# Side-chain changes in a minibinder directed at flagellar FliJ

The target is the flagellar FliJ protein.

Target sequence: MAGNKLDLLYKLEADKEESLRVNYMQAQHHLNDNQQKLSGLNDFRLEYSQQLHFKAQQGLSSSGFTQYHAFIKKIEEAIQQQARTVNTAKQVVEQRKRLWLAQQVKAKAIAKLIEKKQLEHQKRMDKAEQKMLDEFATNQFMRRRA

Starting binder sequence: SMEEENDRIIEKAFKEWPKMNLPQLFKAKKKAEKLFKKYKKMGGKIGKSLASLYSSLAKKANGFIFLKEMEEEANQ

Backbone model:
């Protein structure tokens, strides 16, 4: 009776843990995706800067030079925005990790209580069995004397 | 020379693609992919060189597309 309610509580809290684990894993994938985007923007900036350097060696008009630098600035602004997005994603990962691990502790505490109650019940059953065997031996002894 | 012509094609892309909108960039990427397949099938020294060029241009288009997508998201 009480064990059934405790088993139901464990199932409820374990299901919550699994949902939080999934949310944490989704946040990790989102962070990874955004880190790859940031890496790609850094590579893009480098490639565009290398093209400017190559063209500058061949002779580049002042309007051409201004155009290349304006676009490099746009890439740099995108990098700054993406870095903020990565930072926010990191904060979400840490928040969801904390929620998942706190729920894991909760579910494990209930599992340990269930285990403790099962051990106490087994101990009581073993003691009751030993008392019954002792009473049986005593009763057999009394009948033989009688 | 082949290298000089390839460099001129890349230069044109870096000059023109910053000014393009998303439909234009996707069209430019699709064109580069089509030319990659054409020159990969052609083979030989010239085919390998042009296939490498247009494979590279298709990848470069991704950078311009991604930047434009970010700009449009930031303006929403």

All structures and binding outcomes described here are computational predictions, not measurements.

## 1. F14D/F64I/F66V

The changes F14D/F64I/F66V loosen the binder's predicted hold on the target. In the starting design, F14 on helix 1 lies against target E47, Y48 and Q51, whereas aspartate only grazes Y48 and Y68. On helix 3, I64 keeps target F44 but gives up Y48 and F71, and V66 still meets target K37 and L41. Lost aromatic packing is a plausible cause, though no single change can be blamed. The starting design remains the running best.

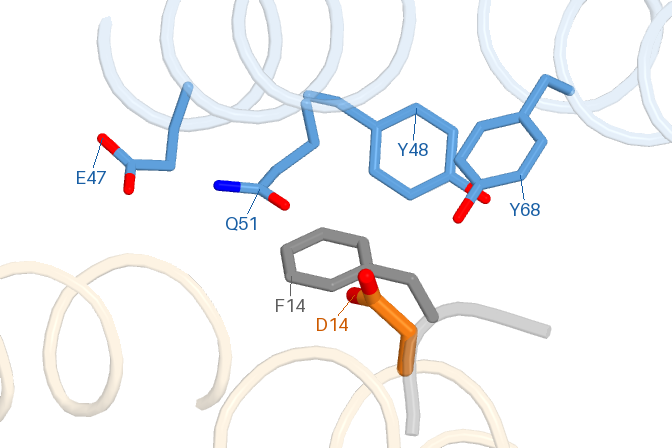
F14D with target E47, Y48, Q51 and Y68, showing the old side chain in gray, the new one in orange and target residues in blue. Each close-up shows one of several predicted models, with close polar atoms joined by dashes; some don't hold up in repeat predictions, and the text doesn't count them.

## 2. F14V

F14V gives a far worse predicted binder than the running best. The complex cannot be modelled reliably, so valine's contacts are unknown. Valine is hydrophobic but short, and it probably cannot cover the surface that the phenyl ring spans across target E47, Y48 and Q51.

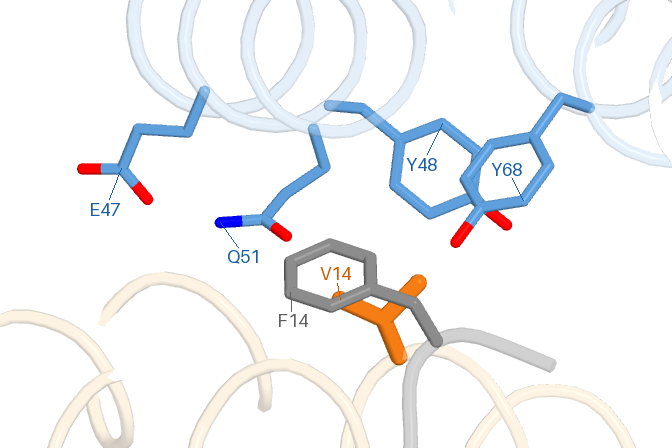
F14V with target E47, Y48, Q51 and Y68.

## 3. F14I

In this model, F14I appears to leave the binder far worse at binding the target. Again no dependable placement emerges. Isoleucine is larger than valine yet also fails to replace phenylalanine, which suggests that the site beside target Y48 favors a flat ring over a branched aliphatic group.

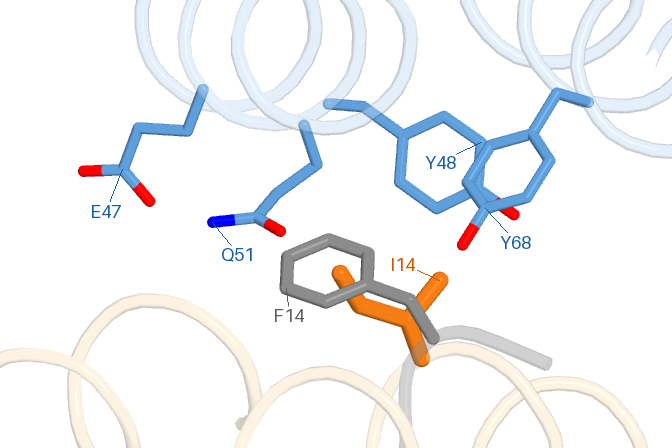
F14I with target E47, Y48, Q51 and Y68.

## 4. E11R

The predicted consequence of E11R is weakened binding. Binder E11, on helix 1, rests against target K55 and forms a salt bridge with it. Arginine loses both interactions and lies against target F54 instead. The new packing apparently does not make up for placing a positive charge where a negative one complements the lysine.

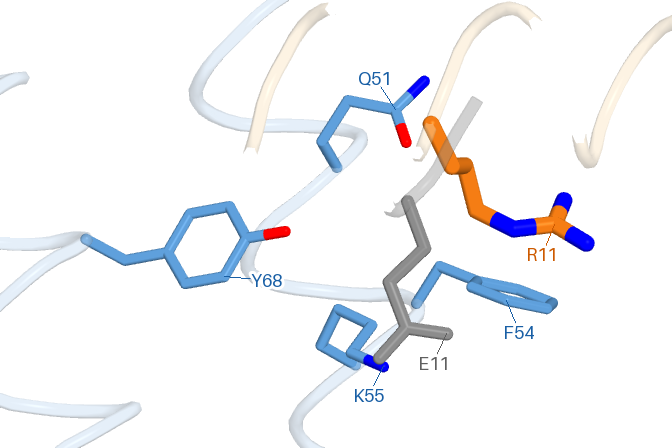
E11R with target Q51, F54, K55 and Y68.

## 5. I10K

With I10K, the computed hold on the target is much looser. Binder I10, on helix 1, only brushes target Q51, and the lysine variant has no trustworthy bound arrangement. So slight a contact does not explain so large a loss.

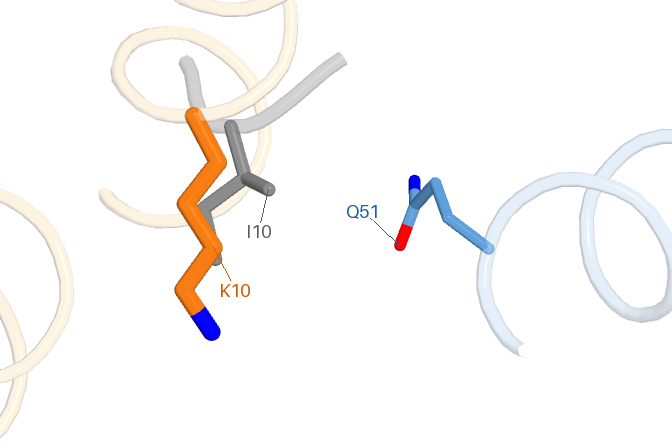
I10K with target Q51.

## 6. P23S/F66I/L67F

P23S/F66I/L67F gives essentially no change in predicted binding. Binder position 23, on helix 2, has no stable contact with the target as either residue. On helix 3, I66 keeps target K37 and L41 and adds G40, while F67 keeps target F71 and K74 and trades I75 for A78. These two positions seem to tolerate some hydrophobic exchanges, although opposing effects could be cancelling. The changes are not carried forward.

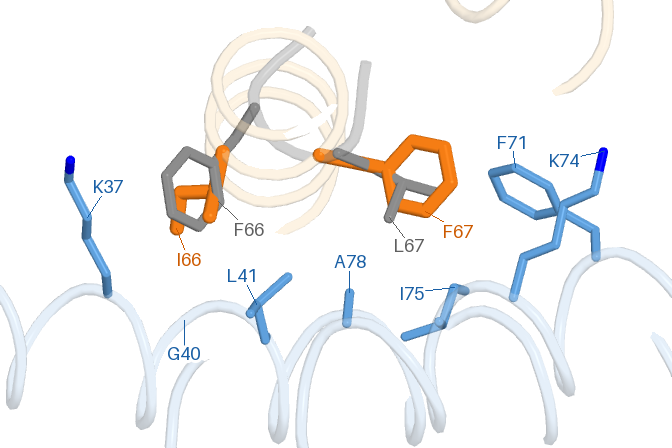
L67F and F66I with target K37, G40, L41, F71, K74, I75 and A78.

## 7. P18A

In the model, P18A appears to make the binder worse at binding the target. Alanine at this helix 1 position touches target F71 just as proline does, but the backbone hydrogen bond between binder F14 and target Y48 disappears. Proline's restricted backbone may help position the neighboring stretch of helix.

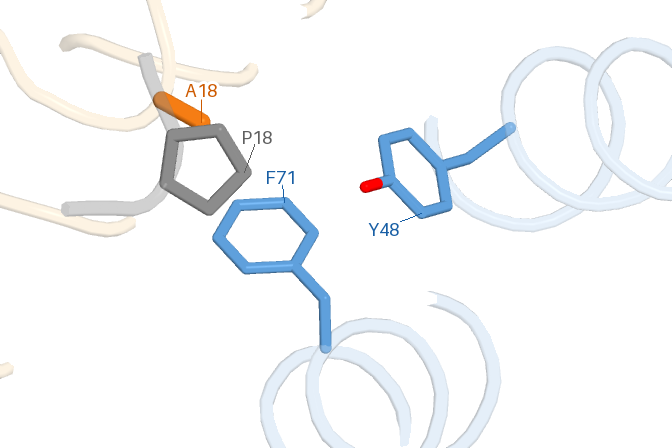
P18A with target Y48 and F71.

## 8. K60T/F64N/M70I

The computed consequence of K60T/F64N/M70I is strengthened binding. All three changes lie on helix 3. Binder K60 has packing and a salt bridge with target E47, whereas threonine sits against target F44. N64 retains target F44 but loses Y48 and F71, and I70 meets target Q82 in place of methionine's A78 and Q81.

Target E47 finds other partners, gaining a hydrogen bond from binder S56 and a salt bridge with binder K59. The shorter side chain at position 60 may make room for this arrangement, but the gain cannot be assigned to one change. This design becomes the running best, with all three changes carried forward.

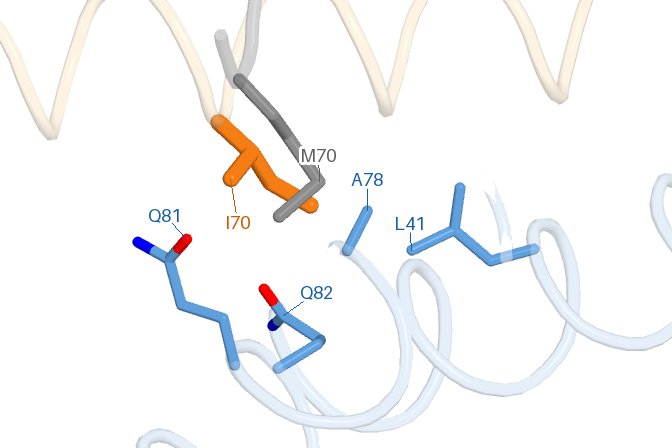
M70I with target L41, A78, Q81 and Q82.

## 9. N64F

The change N64F tightens the predicted hold on the target. Asparagine contacts only target F44, while the restored phenylalanine reaches both F44 and F71, and a nonpolar ring probably suits these aromatic neighbors better than a polar amide. Binder I10 and E11 also gain contacts with target Q51, and binder I70 with target K37, although the salt bridge from binder K59 to target E47 is among the contacts lost. This design, K60T/M70I relative to the start, becomes the running best.

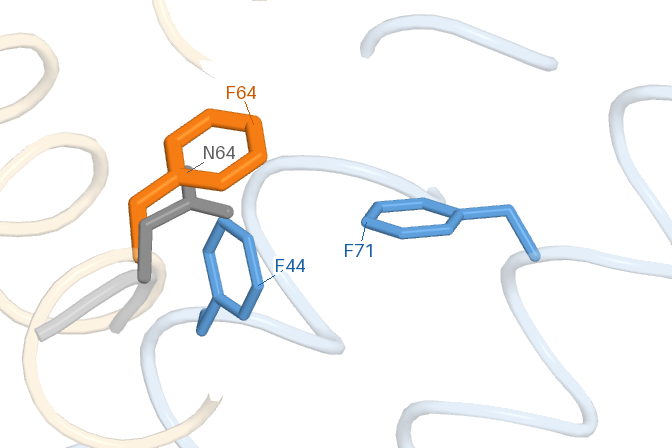
N64F with target F44 and F71.

## 10. T60I

T60I brings no appreciable change in predicted binding. In the running best, binder T60 only skims target F44 and E47. Isoleucine settles against E47, but contacts from binder I10 to target Q51 and from binder I70 to target K37 are lost. The extra bulk seems to offer no net benefit, and T60 stays.

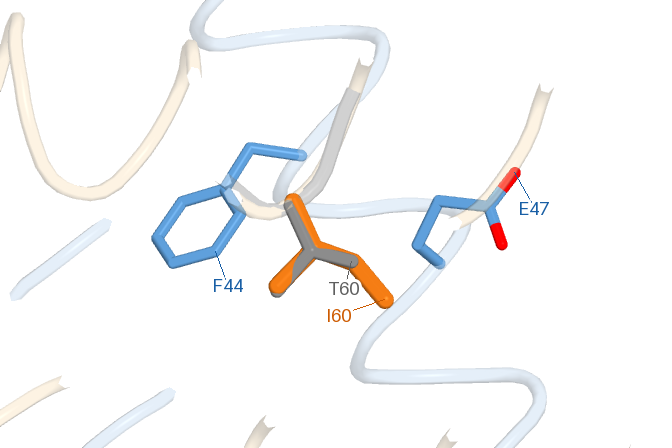
T60I with target F44 and E47.

## 11. I10L/K59R/E73D

As modelled, I10L/K59R/E73D appears to leave the binder far worse at binding the target. L10 makes only glancing contact with target Q51, and binder E11 loses its backbone hydrogen bond to that residue. R59 stays against target D43 and forms a salt bridge with E47. On helix 3, D73 loses the salt bridge that glutamate makes with target K37, probably because it is shorter. The share of each change in the loss is unresolved.

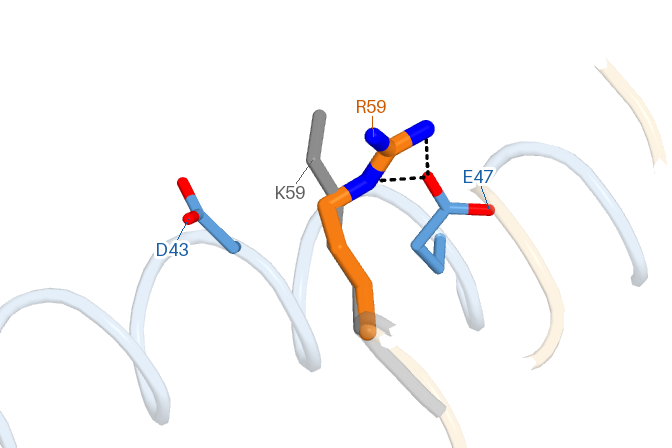
K59R with target D43 and E47.

## 12. K59N

The expected consequence of K59N is weakened binding. Binder K59 lies along target D43 and E47, whereas asparagine hardly reaches them or F44. The backbone hydrogen bond between binder E11 and target Q51 also goes. A long, positively charged side chain likely suits this acidic patch better than a short, neutral amide.

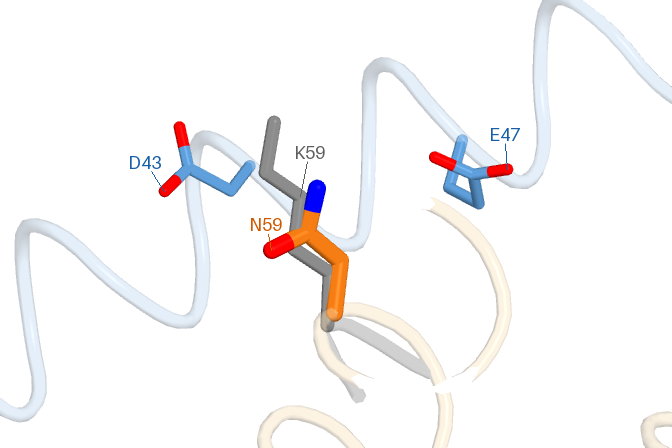
K59N with target D43 and E47.

## 13. T60L/F64W/L67Q

With T60L/F64W/L67Q, the predicted hold is far looser. In the running best, binder F64 and L67 both contact target F71, F64 also contacts target F44, and binder T60 is marginal. The variant cannot be placed with confidence. Tryptophan may crowd the aromatic patch, or glutamine may be too polar for it, but neither idea is tested separately.

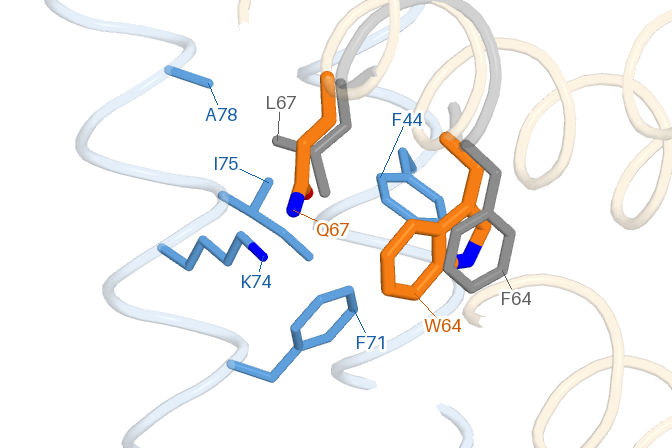
L67Q and F64W, with the variant overlaid on the running best's pose, beside target F44, F71, K74, I75 and A78.

## 14. K59V/F66M/E71D

K59V/F66M/E71D leaves predicted binding about the same. Binder position 59 moves from target D43 and E47 to F44 and Y48. M66 keeps target G40 and L41 and exchanges K37 for F44, while D71, also on helix 3, loses the salt bridge to target K74. The whole binder shifts, with helix 1 gaining contacts at target S61 and Q67 and losing some at Q51 and F54. New packing may offset the lost interactions, and the running best is unchanged.

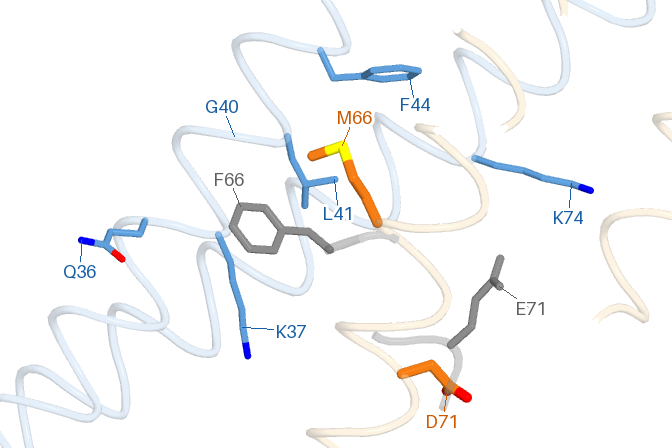
F66M and E71D with target Q36, K37, G40, L41, F44 and K74.

## 15. E11P

In this model, E11P appears to make the binder much worse at binding the target. Proline touches target Q51 but lacks glutamate's backbone hydrogen bond to it and its salt bridge with K55. Binder D7 also leaves target F54, and binder K59 leaves target D43 and E47. Besides removing the charge, a proline at this point may distort helix 1.

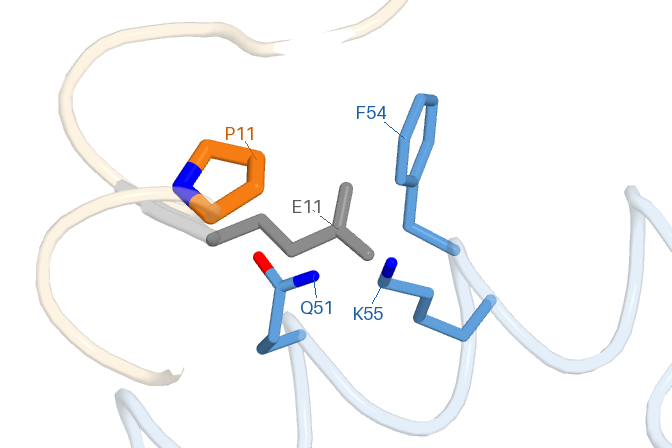
E11P with target Q51, F54 and K55.

## 16. E11K/S56H/F66Y

The predicted consequence of E11K/S56H/F66Y is greatly weakened binding. K11 loses the salt bridge to target K55 and only grazes Q51 and Q58. On helix 3, H56 preserves the hydrogen bond to target E47 and adds packing, while Y66 keeps target K37, G40 and L41. The charge reversal is a likely contributor, given the result for E11R, but the other changes may share the cost.

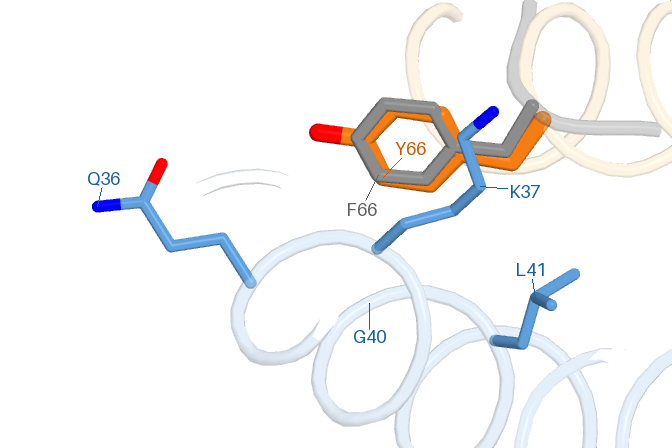
F66Y with target Q36, K37, G40 and L41.

## 17. F14Y/N62E/E71D

The changes F14Y/N62E/E71D greatly loosen the computed hold on the target. Y14 retains target Y48 and Q51 but loses F44 and E47. On helix 3, E62 gives up asparagine's faint contact with target G40, and D71 here keeps the salt bridge to target K74. The tyrosine hydroxyl may fit poorly where phenylalanine sits, although this design does not isolate it.

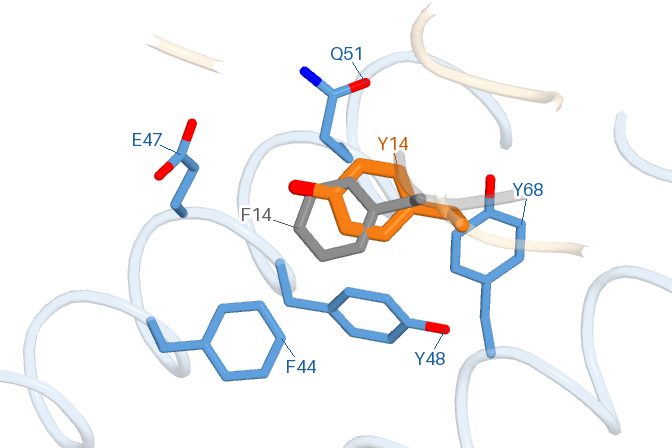
F14Y with target F44, E47, Y48, Q51 and Y68.

## 18. F66W

F66W yields a far worse predicted binder. Tryptophan meets the same target residues as phenylalanine, K37, G40 and L41, so the local contacts do not explain the loss. Farther away, some contacts form, but binder D7 parts from target F54, and binder I10 and E11 lose their interactions with target Q51. The larger ring may tilt the binder at the expense of this part of helix 1.

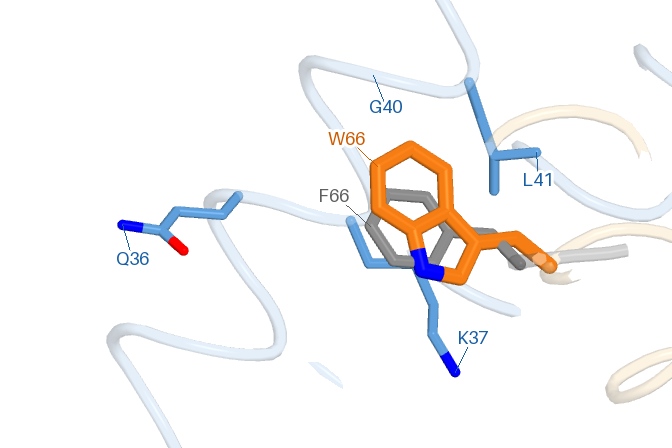
F66W with target Q36, K37, G40 and L41.

## 19. F64D

In the model, F64D appears to leave the binder far worse at binding the target. Phenylalanine rests against target F44 and F71, whereas the aspartate variant gives no reliable complex. Removing the ring and burying a charge against aromatic residues is probably costly, in line with the preference for phenylalanine over asparagine here.

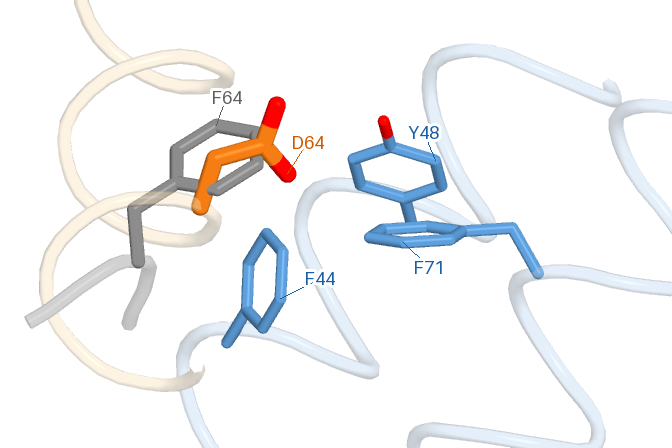
F64D with target F44, Y48 and F71.

## Overall best design and target preferences

The overall best is design 9, which carries K60T/M70I and is predicted to bind far better than the start, with a confidently modelled interface. The separate contributions of its two changes are unknown.

Final binder sequence: SMEEENDRIIEKAFKEWPKMNLPQLFKAKKKAEKLFKKYKKMGGKIGKSLASLYSSLAKTANGFIFLKEIEEEANQ

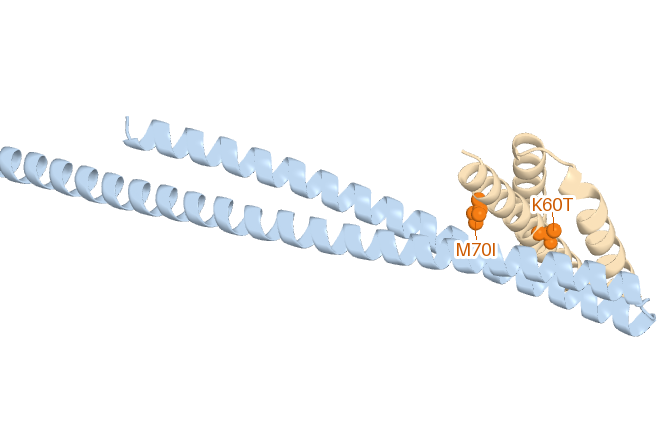
The whole final complex, with the target in pale blue, the binder in pale orange and the K60T and M70I side chains as orange spheres.

The predictions favor phenylalanine at binder positions 14 and 64, together covering target F44, Y48 and F71, with binder L67 alongside. Position 66 suits a hydrophobic side chain against target G40 and L41: phenylalanine serves, and isoleucine and methionine are tolerated in combination with other changes. Isoleucine is favored at position 10, proline at 18, and the pairing of threonine at 60 with isoleucine at 70, although isoleucine does about as well at 60.

Around this core, the predictions favor complementary charges, most clearly binder E11 opposite target K55. Binder K59 and S56 engage the target's acidic patch at D43 and E47, though a shifted design accommodates valine at 59. Binder E69 and E73 pair with target K37, and binder E71 with target K74, but none of these is tested alone. The changes to avoid, according to the predictions, are branched aliphatic residues at 14, small polar or acidic residues at 64, a positive charge or proline at 11, lysine at 10, alanine at 18, asparagine at 59 and tryptophan at 66.